Client: The target is the iron donor protein CyaY from Pseudomonadota: MASSDYYEQIEETFEAVEVALESLPDDVDIRGAEGVINATFSNGVVFVFSRQPPTEQLWLATPGGGFHYTWHDDTRTWRDTKSGESFHAFLIEELATHTGLTLIWDDR

The starting nanobody is: QVQLQESGGGTVQPGGSLKLSCSAAPEPGQTILYMGWFRQAPGQEREFVAGISWDTGKTYYADSVKGRFTISRDNAMNAVYLQMNSVKAEDTAVYYCAALILRRSGGLNDYYYYWGQGTQVTVSS

Predicted complex (target, then binder):
Amino acid sequence: MASSDYYEQIEETFEAVEVALESLPDDVDIRGAEGVINATFSNGVVFVFSRQPPTEQLWLATPGGGFHYTWHDDTRTWRDTKSGESFHAFLIEELATHTGLTLIWDDR
Amino acid sequence: QVQLQESGGGTVQPGGSLKLSCSAAPEPGQTILYMGWFRQAPGQEREFVAGISWDTGKTYYADSVKGRFTISRDNAMNAVYLQMNSVKAEDTAVYYCAALILRRSGGLNDYYYYWGQGTQVTVSS
Repeated sequence: MASSDYYEQIEETFEAVEVALESLPDDVDIRGAEGVINATFSNGVVFVFSRQPPTEQLWLATPGGGFHYTWHDDTRTWRDTKSGESFHAFLIEELATHTGLTLIWDDR
Repeated sequence: QVQLQESGGGTVQPGGSLKLSCSAAPEPGQTILYMGWFRQAPGQEREFVAGISWDTGKTYYADSVKGRFTISRDNAMNAVYLQMNSVKAEDTAVYYCAALILRRSGGLNDYYYYWGQGTQVTVSS
């Protein structure tokens, strides 16, 4: 069973993802069901963001692969379990690669 | 493990037509959510071409192929097709079938893209 800190962090992250995607200059089809965000971009590419409470992780599926993130309290960021790259930075790169869109995080 | 089998590639003259096919063989506990085609030309990154949502049938096209390519599906055969009409030299690429699959295992839901081996399309006079 995941901790209350995990649920707080993952819910805040999901809200930030929705805000960032809704701010794109694209008619992204955003569907939230069963613990996921399914984002279908107008060019047809699909990204899926998933909560994973058993491992206290954030998961992302893109045409580039499957990516798993753990929360690091010292930096207050989600970090890729293999590369250590932040979720924020990676999503900017991945979105640009697969859609040509520039993602801007609303983190003020 | 999901296997995707592409076919239909070959050489075609500019302005001609070609039809690509791809079938998926999902294992028990796997659900196809989305299938489509990506392509990669030499020295280029893989780019989206066309896709179709498995539950709604909604279709998506890259701007570069709109009006020329048509994607369709056969749900019973777990198959997707790409009808390529009015082909151009810039359509020369390896075409990869892709499937977004939900894997259900031990109460966990895992989403992942699976890829075929690719089929070459060459547009030349």

Where does it sit?

Consultant: Across the target's β-sheet and adjoining loops. Its CDR3 covers target Val36, Val46, Val48 and Trp59, CDR1 and CDR2 meet near target Gly44, and framework residues rest against target Pro63. Numbering is sequential along each chain, not an antibody scheme. All structures here are predicted, and each effect on binding is a computed judgment of the modelled interface, not a measurement.

Client: What does the binder replacement Tyr113Met do?

Consultant: It is strongly disfavored by the calculation. In CDR3, Tyr113 hydrogen-bonds to the backbone of target Val46 and lies against Thr62 and Pro63. Methionine has neither ring nor hydroxyl, and the mutant cannot be placed reliably. The starting design remains the parent, meaning the best so far.

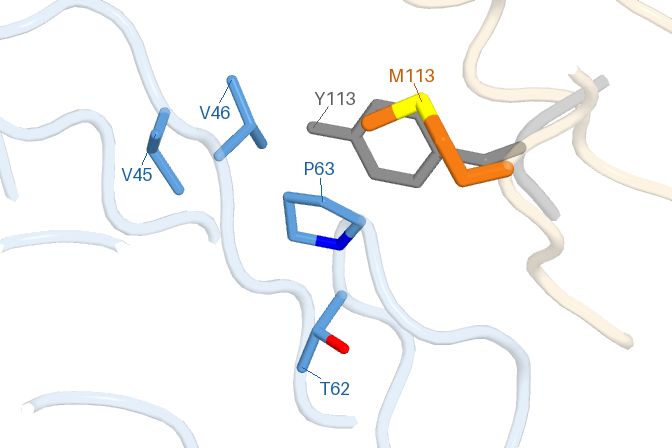
Binder Tyr113Met, with the old side chain gray, the new one orange, and target Val46, Thr62 and Pro63 blue. The close-ups each come from a single predicted structure, whose polar contacts are dashed; a bond that most other predictions lack is treated as absent in the text.

Client: And Tyr113Arg?

Consultant: Also strongly disfavored. Arginine can donate hydrogen bonds, yet no dependable binding mode emerges. A flexible, charged chain probably cannot stand in for a ring against target Thr62 and Pro63.

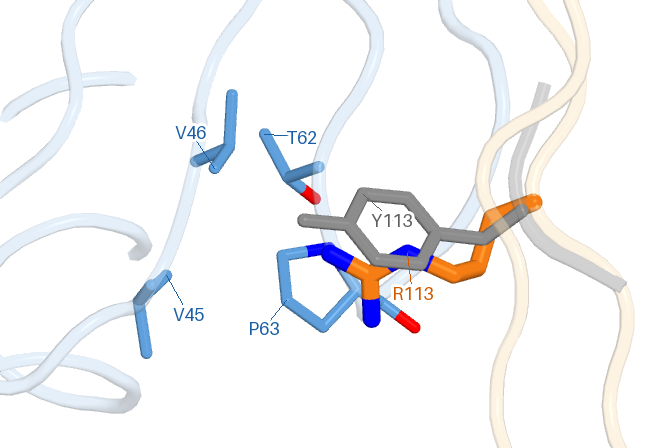
Tyr113Arg, laid onto the parent's pose, beside target Val46, Thr62 and Pro63.

Client: What about Asp110Glu in CDR3?

Consultant: The calculation favors it, and this mutant becomes the parent. Both side chains lie against target Trp59, so the contacts don't explain the gain. The extra methylene may let the same charge sit more comfortably beside the indole.

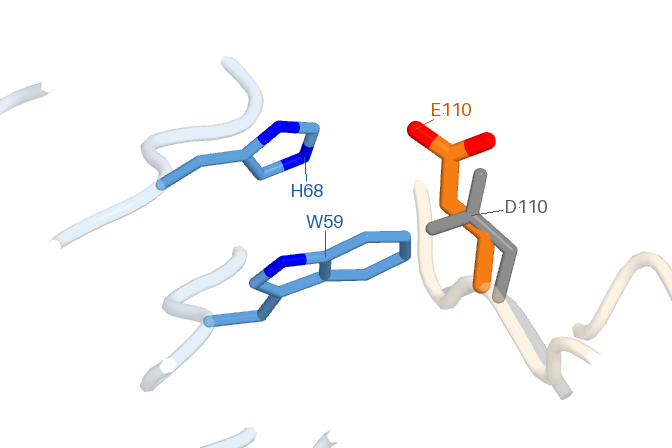
Asp110Glu near target Trp59 and His68.

Client: Next door, Tyr111Phe?

Consultant: Heavily disfavored. Phenylalanine keeps tyrosine's contacts with target Val36 and Val48 and adds Ser50, so they leave the cost of removing the hydroxyl unexplained.

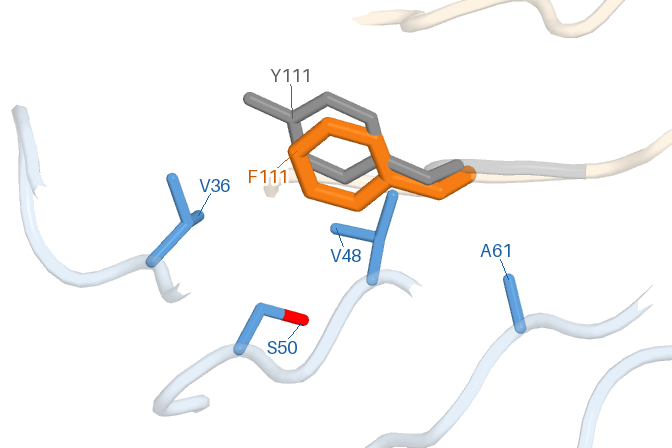
Tyr111Phe among target Val36, Val48, Ser50 and Ala61.

Client: How does Ser53Gln fare in CDR2?

Consultant: It is favored and joins Glu110 in the parent. Serine makes no consistent contact, whereas glutamine hydrogen-bonds to target Arg31. The longer side chain seems to bring a polar patch of the sheet within reach.

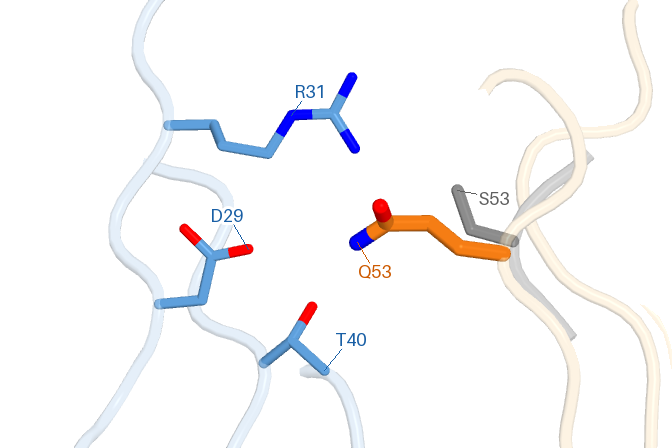
Ser53Gln with target Asp29, Arg31 and Thr40.

Client: Suppose Gln53Lys and Tyr111Pro are made together?

Consultant: The pair is favored by the calculation, and both are carried forward. Lys53 trades the bond to target Arg31 for a salt bridge with Asp29 and a hydrogen bond to Thr40. Pro111 leaves target Val36, keeps Val48 and adds Ser50 and Ala61. Binder Arg104 also gains a hydrogen bond to the backbone of target Glu34, and the backbone of binder Asn109 gains one to target Ser50. Proline's restricted backbone may hold CDR3 in a useful shape, but neither replacement can be credited alone.

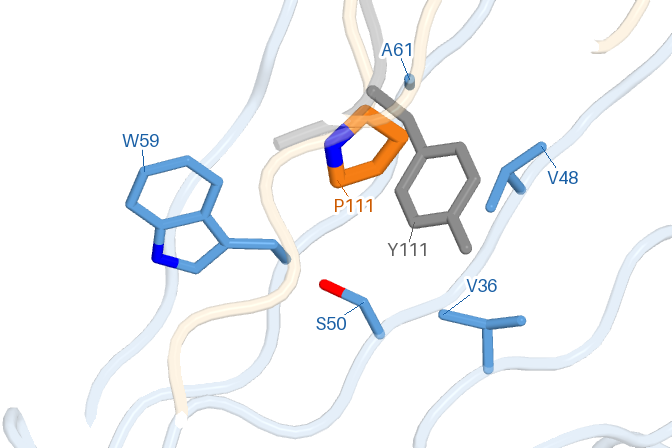
Tyr111Pro with target Val36, Val48, Ser50 and Ala61.

Client: From that parent, Tyr34Leu with Arg104His?

Consultant: That mutant is disfavored. In CDR1, Tyr34 hydrogen-bonds to the backbone of target Gly44 and leans on Val46, while leucine only grazes them. His104 loses arginine's bond to target Glu34. Binder Asn109 picks up that backbone, but the Lys53 salt bridge disappears, so the cost has several possible sources.

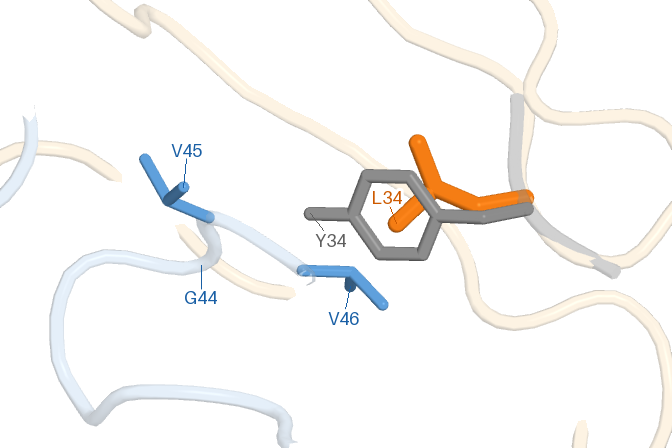
Tyr34Leu beside target Gly44, Val45 and Val46.

Client: What of Tyr60Phe plus Tyr112Leu?

Consultant: The calculation is about neutral, so the parent stays. In CDR2, Phe60 covers target Thr40 and Gly44 as tyrosine does. In CDR3, Tyr112 rests on target Gly66, whereas leucine merely brushes Ala61, Gly65 and Gly66. That ring appears dispensable, at least in this pairing.

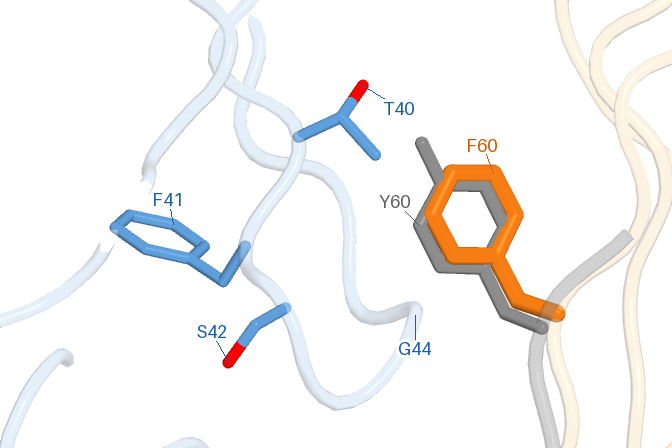
Tyr60Phe beside target Thr40 and Gly44.

Client: And Tyr113Leu?

Consultant: It is disfavored by a wide margin. Leucine cannot make tyrosine's hydrogen bond to target Val46 or offer a flat ring to Ala61, Thr62 and Pro63, and the mutant's placement becomes uncertain. Hydrophobicity alone seems insufficient here.

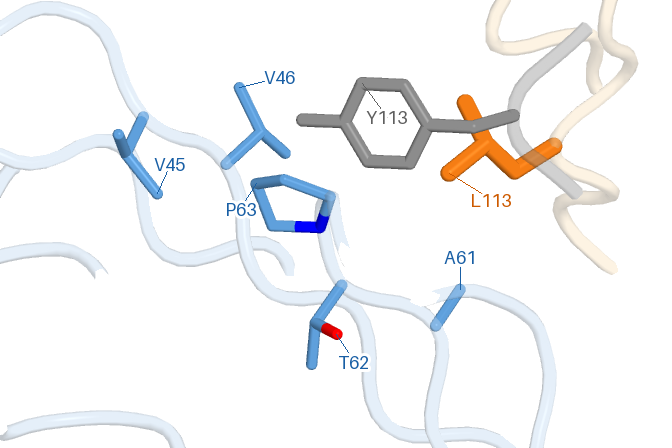
Tyr113Leu with target Val46, Ala61, Thr62 and Pro63.

Client: What does Tyr60Phe do by itself?

Consultant: Alone, it is disfavored. Contact with target Thr40 and Gly44 persists, so the hydroxyl's value has no evident explanation. The comparison suggests that Leu112 offsets this cost in the earlier pair.

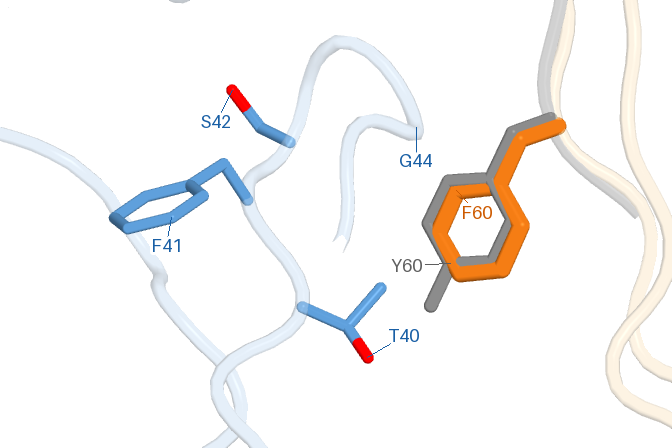
Tyr60Phe with target Thr40, Phe41, Ser42 and Gly44.

Client: How about Tyr34Phe with Leu102Tyr?

Consultant: The calculation strongly disfavors them. Phe34 still touches target Val46 but has no hydroxyl for the Gly44 backbone. In CDR3, Leu102 sits against target Val36, while the larger tyrosine finds no lasting partner. Binder Glu110 gains a hydrogen bond to target His68, but binder Leu100, Arg104 and Asn109 lose their respective contacts with target Val48, Glu34 and Ser50. CDR3 may be shifting, and either replacement could be responsible.

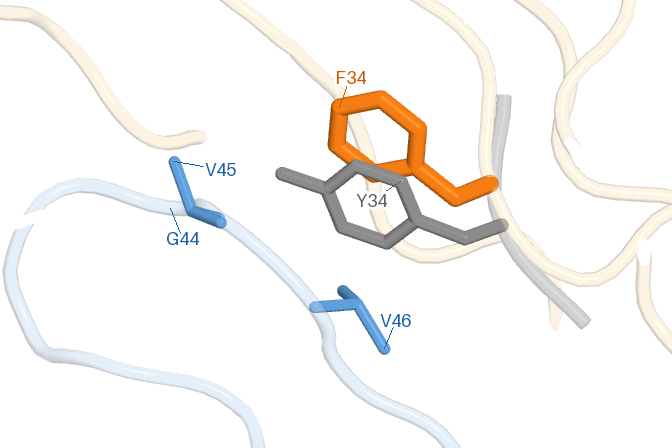
Tyr34Phe next to target Gly44, Val45 and Val46.

Client: What if Glu110Asp restores the original residue?

Consultant: The reversal is strongly disfavored. Contact with target Trp59 remains, while the bond to the target's Glu34 backbone passes from binder Arg104 to Asn109. Glutamate is thus preferred in two backgrounds, which points to length, since the charge is unchanged.

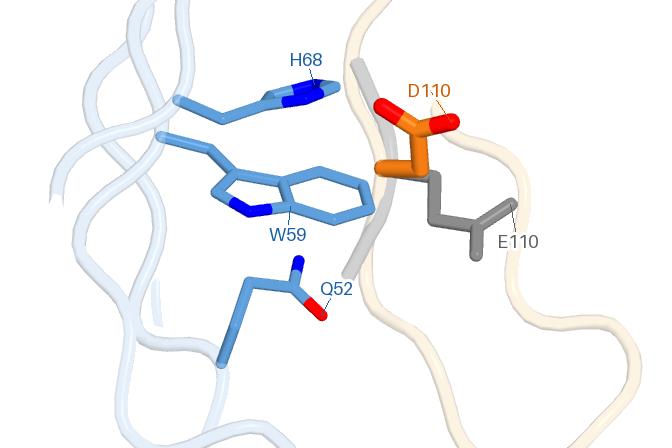
Glu110Asp with target Gln52, Trp59 and His68.

Client: And Gly107Asn in CDR3?

Consultant: Disfavored by the calculation. Glycine skims target Gln52, Pro53 and Pro54, and asparagine holds no contact. Again binder Asn109 replaces Arg104 at target Glu34. The loop may need glycine's small size or backbone freedom.

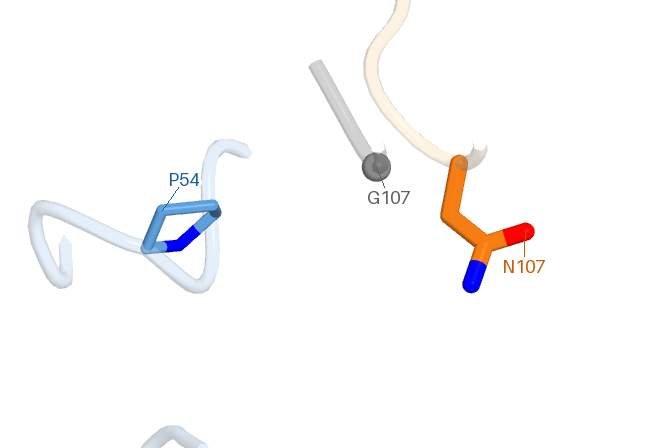
Gly107Asn near target Pro54.

Client: What happens with Arg104Asn?

Consultant: The calculation disfavors it. The hydrogen bond to the target's Glu34 backbone goes and nothing replaces it, probably because asparagine is too short. As a single replacement, this is more direct evidence that Arg104 contributes.

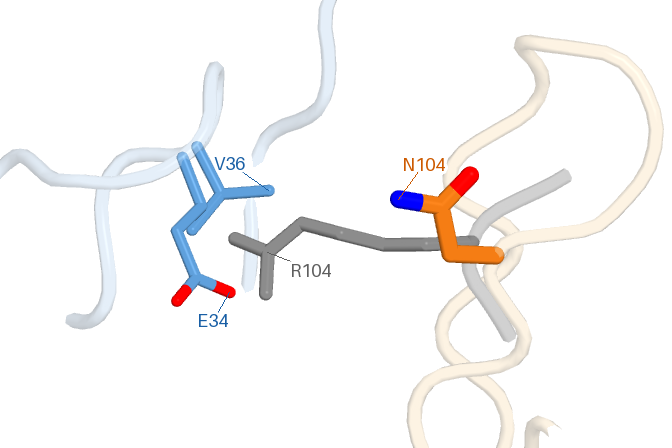
Arg104Asn with target Glu34 and Val36.

Client: Tyr34Pro together with Gly107Ser?

Consultant: This pair is disfavored. Pro34 retains contact with target Val46 but cannot bond to Gly44, and Ser107 loses glycine's light touch around target Pro54. Binder Asn109 once more takes over target Glu34 from Arg104. The two replacements' effects cannot be separated.

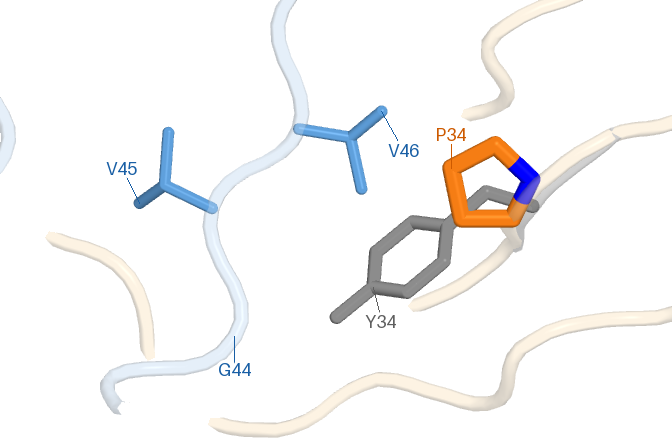
Tyr34Pro alongside target Gly44, Val45 and Val46.

Client: How do Leu108Ile and Pro111Trp fare?

Consultant: They are heavily disfavored. Leu108 nestles against target Pro54, whereas isoleucine only grazes it and Gln52. Trp111 reaches target Val36 and Val48 but gives up Ser50 and Ala61. Binder Tyr60 gains contact with target Asn43, yet binder Lys53, Arg104 and Asn109 lose their links to target Asp29, Glu34 and Ser50. The bulky indole may displace the loop, though isoleucine's branching could also matter.

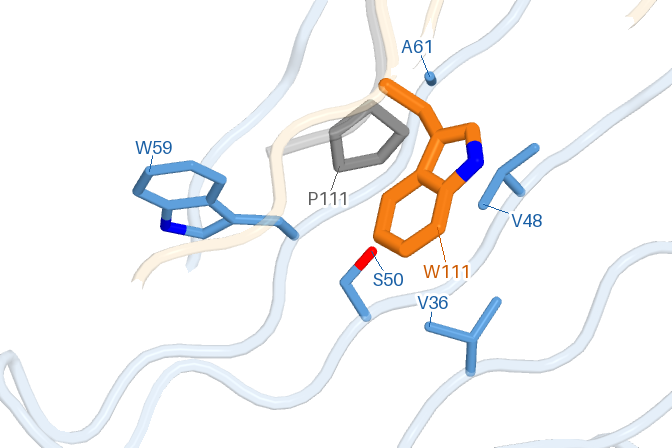
Pro111Trp among target Val36, Val48, Ser50 and Ala61.

Client: What about Tyr60Asn?

Consultant: The calculation disfavors it sharply. Without the ring over target Thr40 and Gly44, no reliable arrangement of the complex is found. Glycine leaves the backbone exposed, and a broad aromatic face probably covers it better than a small amide.

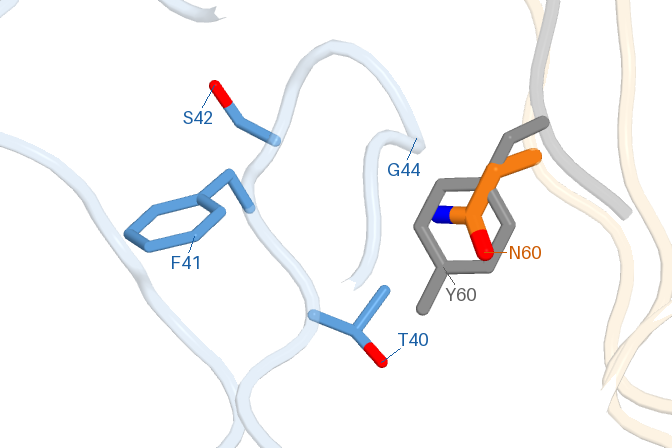
Tyr60Asn near target Thr40 and Gly44.

Client: And Lys53Asn with Leu108Thr?

Consultant: Strongly disfavored. Asn53 loses the salt bridge to target Asp29 and scarcely reaches Thr40. Thr108 keeps target Pro54 and adds packing and a hydrogen bond with Gln52, while target Glu34 again switches from binder Arg104 to Asn109. The new bonds apparently do not cover the losses, though neither replacement is isolated.

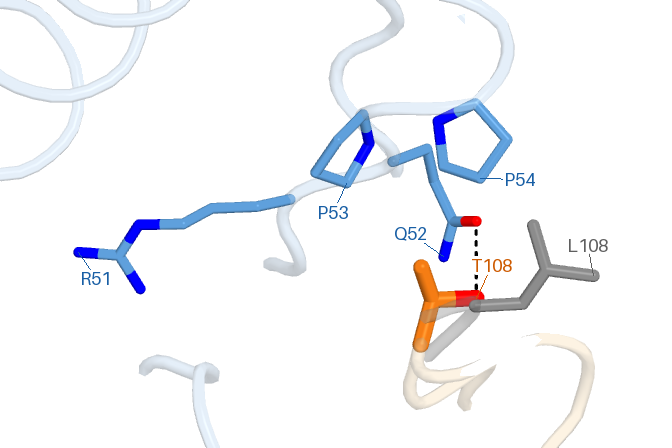
Leu108Thr with target Gln52, Pro53 and Pro54.

Client: Which design comes out best overall?

Consultant: The one carrying Ser53Lys, Asp110Glu and Tyr111Pro, which the calculation strongly favors over the start and models with a confident interface. Its sequence is: QVQLQESGGGTVQPGGSLKLSCSAAPEPGQTILYMGWFRQAPGQEREFVAGIKWDTGKTYYADSVKGRFTISRDNAMNAVYLQMNSVKAEDTAVYYCAALILRRSGGLNEPYYYWGQGTQVTVSS

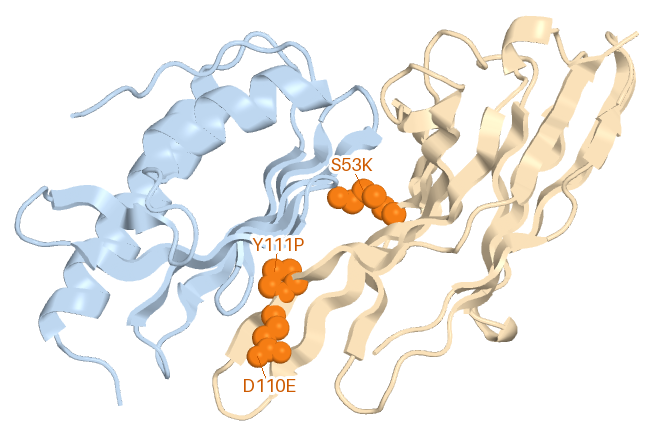
The whole final complex, with the target pale blue, the binder pale orange and the side chains that differ from the start as orange spheres.

Client: So what does this target want from a binder?

Consultant: The predictions favor tyrosines along the target's Thr40 to Val46 stretch. Binder Tyr113 combines a backbone hydrogen bond with ring packing at target Pro63, and Tyr60 is preferred to both phenylalanine and asparagine. Binder Tyr34, bonded to target Gly44, also looks worth keeping, although that evidence comes only from paired replacements.

They also favor long charged side chains on the binder: Glu110 against target Trp59, Arg104 reaching the target's Glu34 backbone, and Lys53 pairing with target Asp29. Lys53 is favored jointly with a compact Pro111 over target Val48, Ser50 and Ala61. Binder Gly107 is best left small, and Leu100, Leu102 and Leu108 supply nonpolar contact whose individual worth is untested.

The predictions argue against removing the rings at binder positions 60 and 113, shortening the side chains at 104 and 110, or accepting a replacement merely because it looks conservative or adds a contact.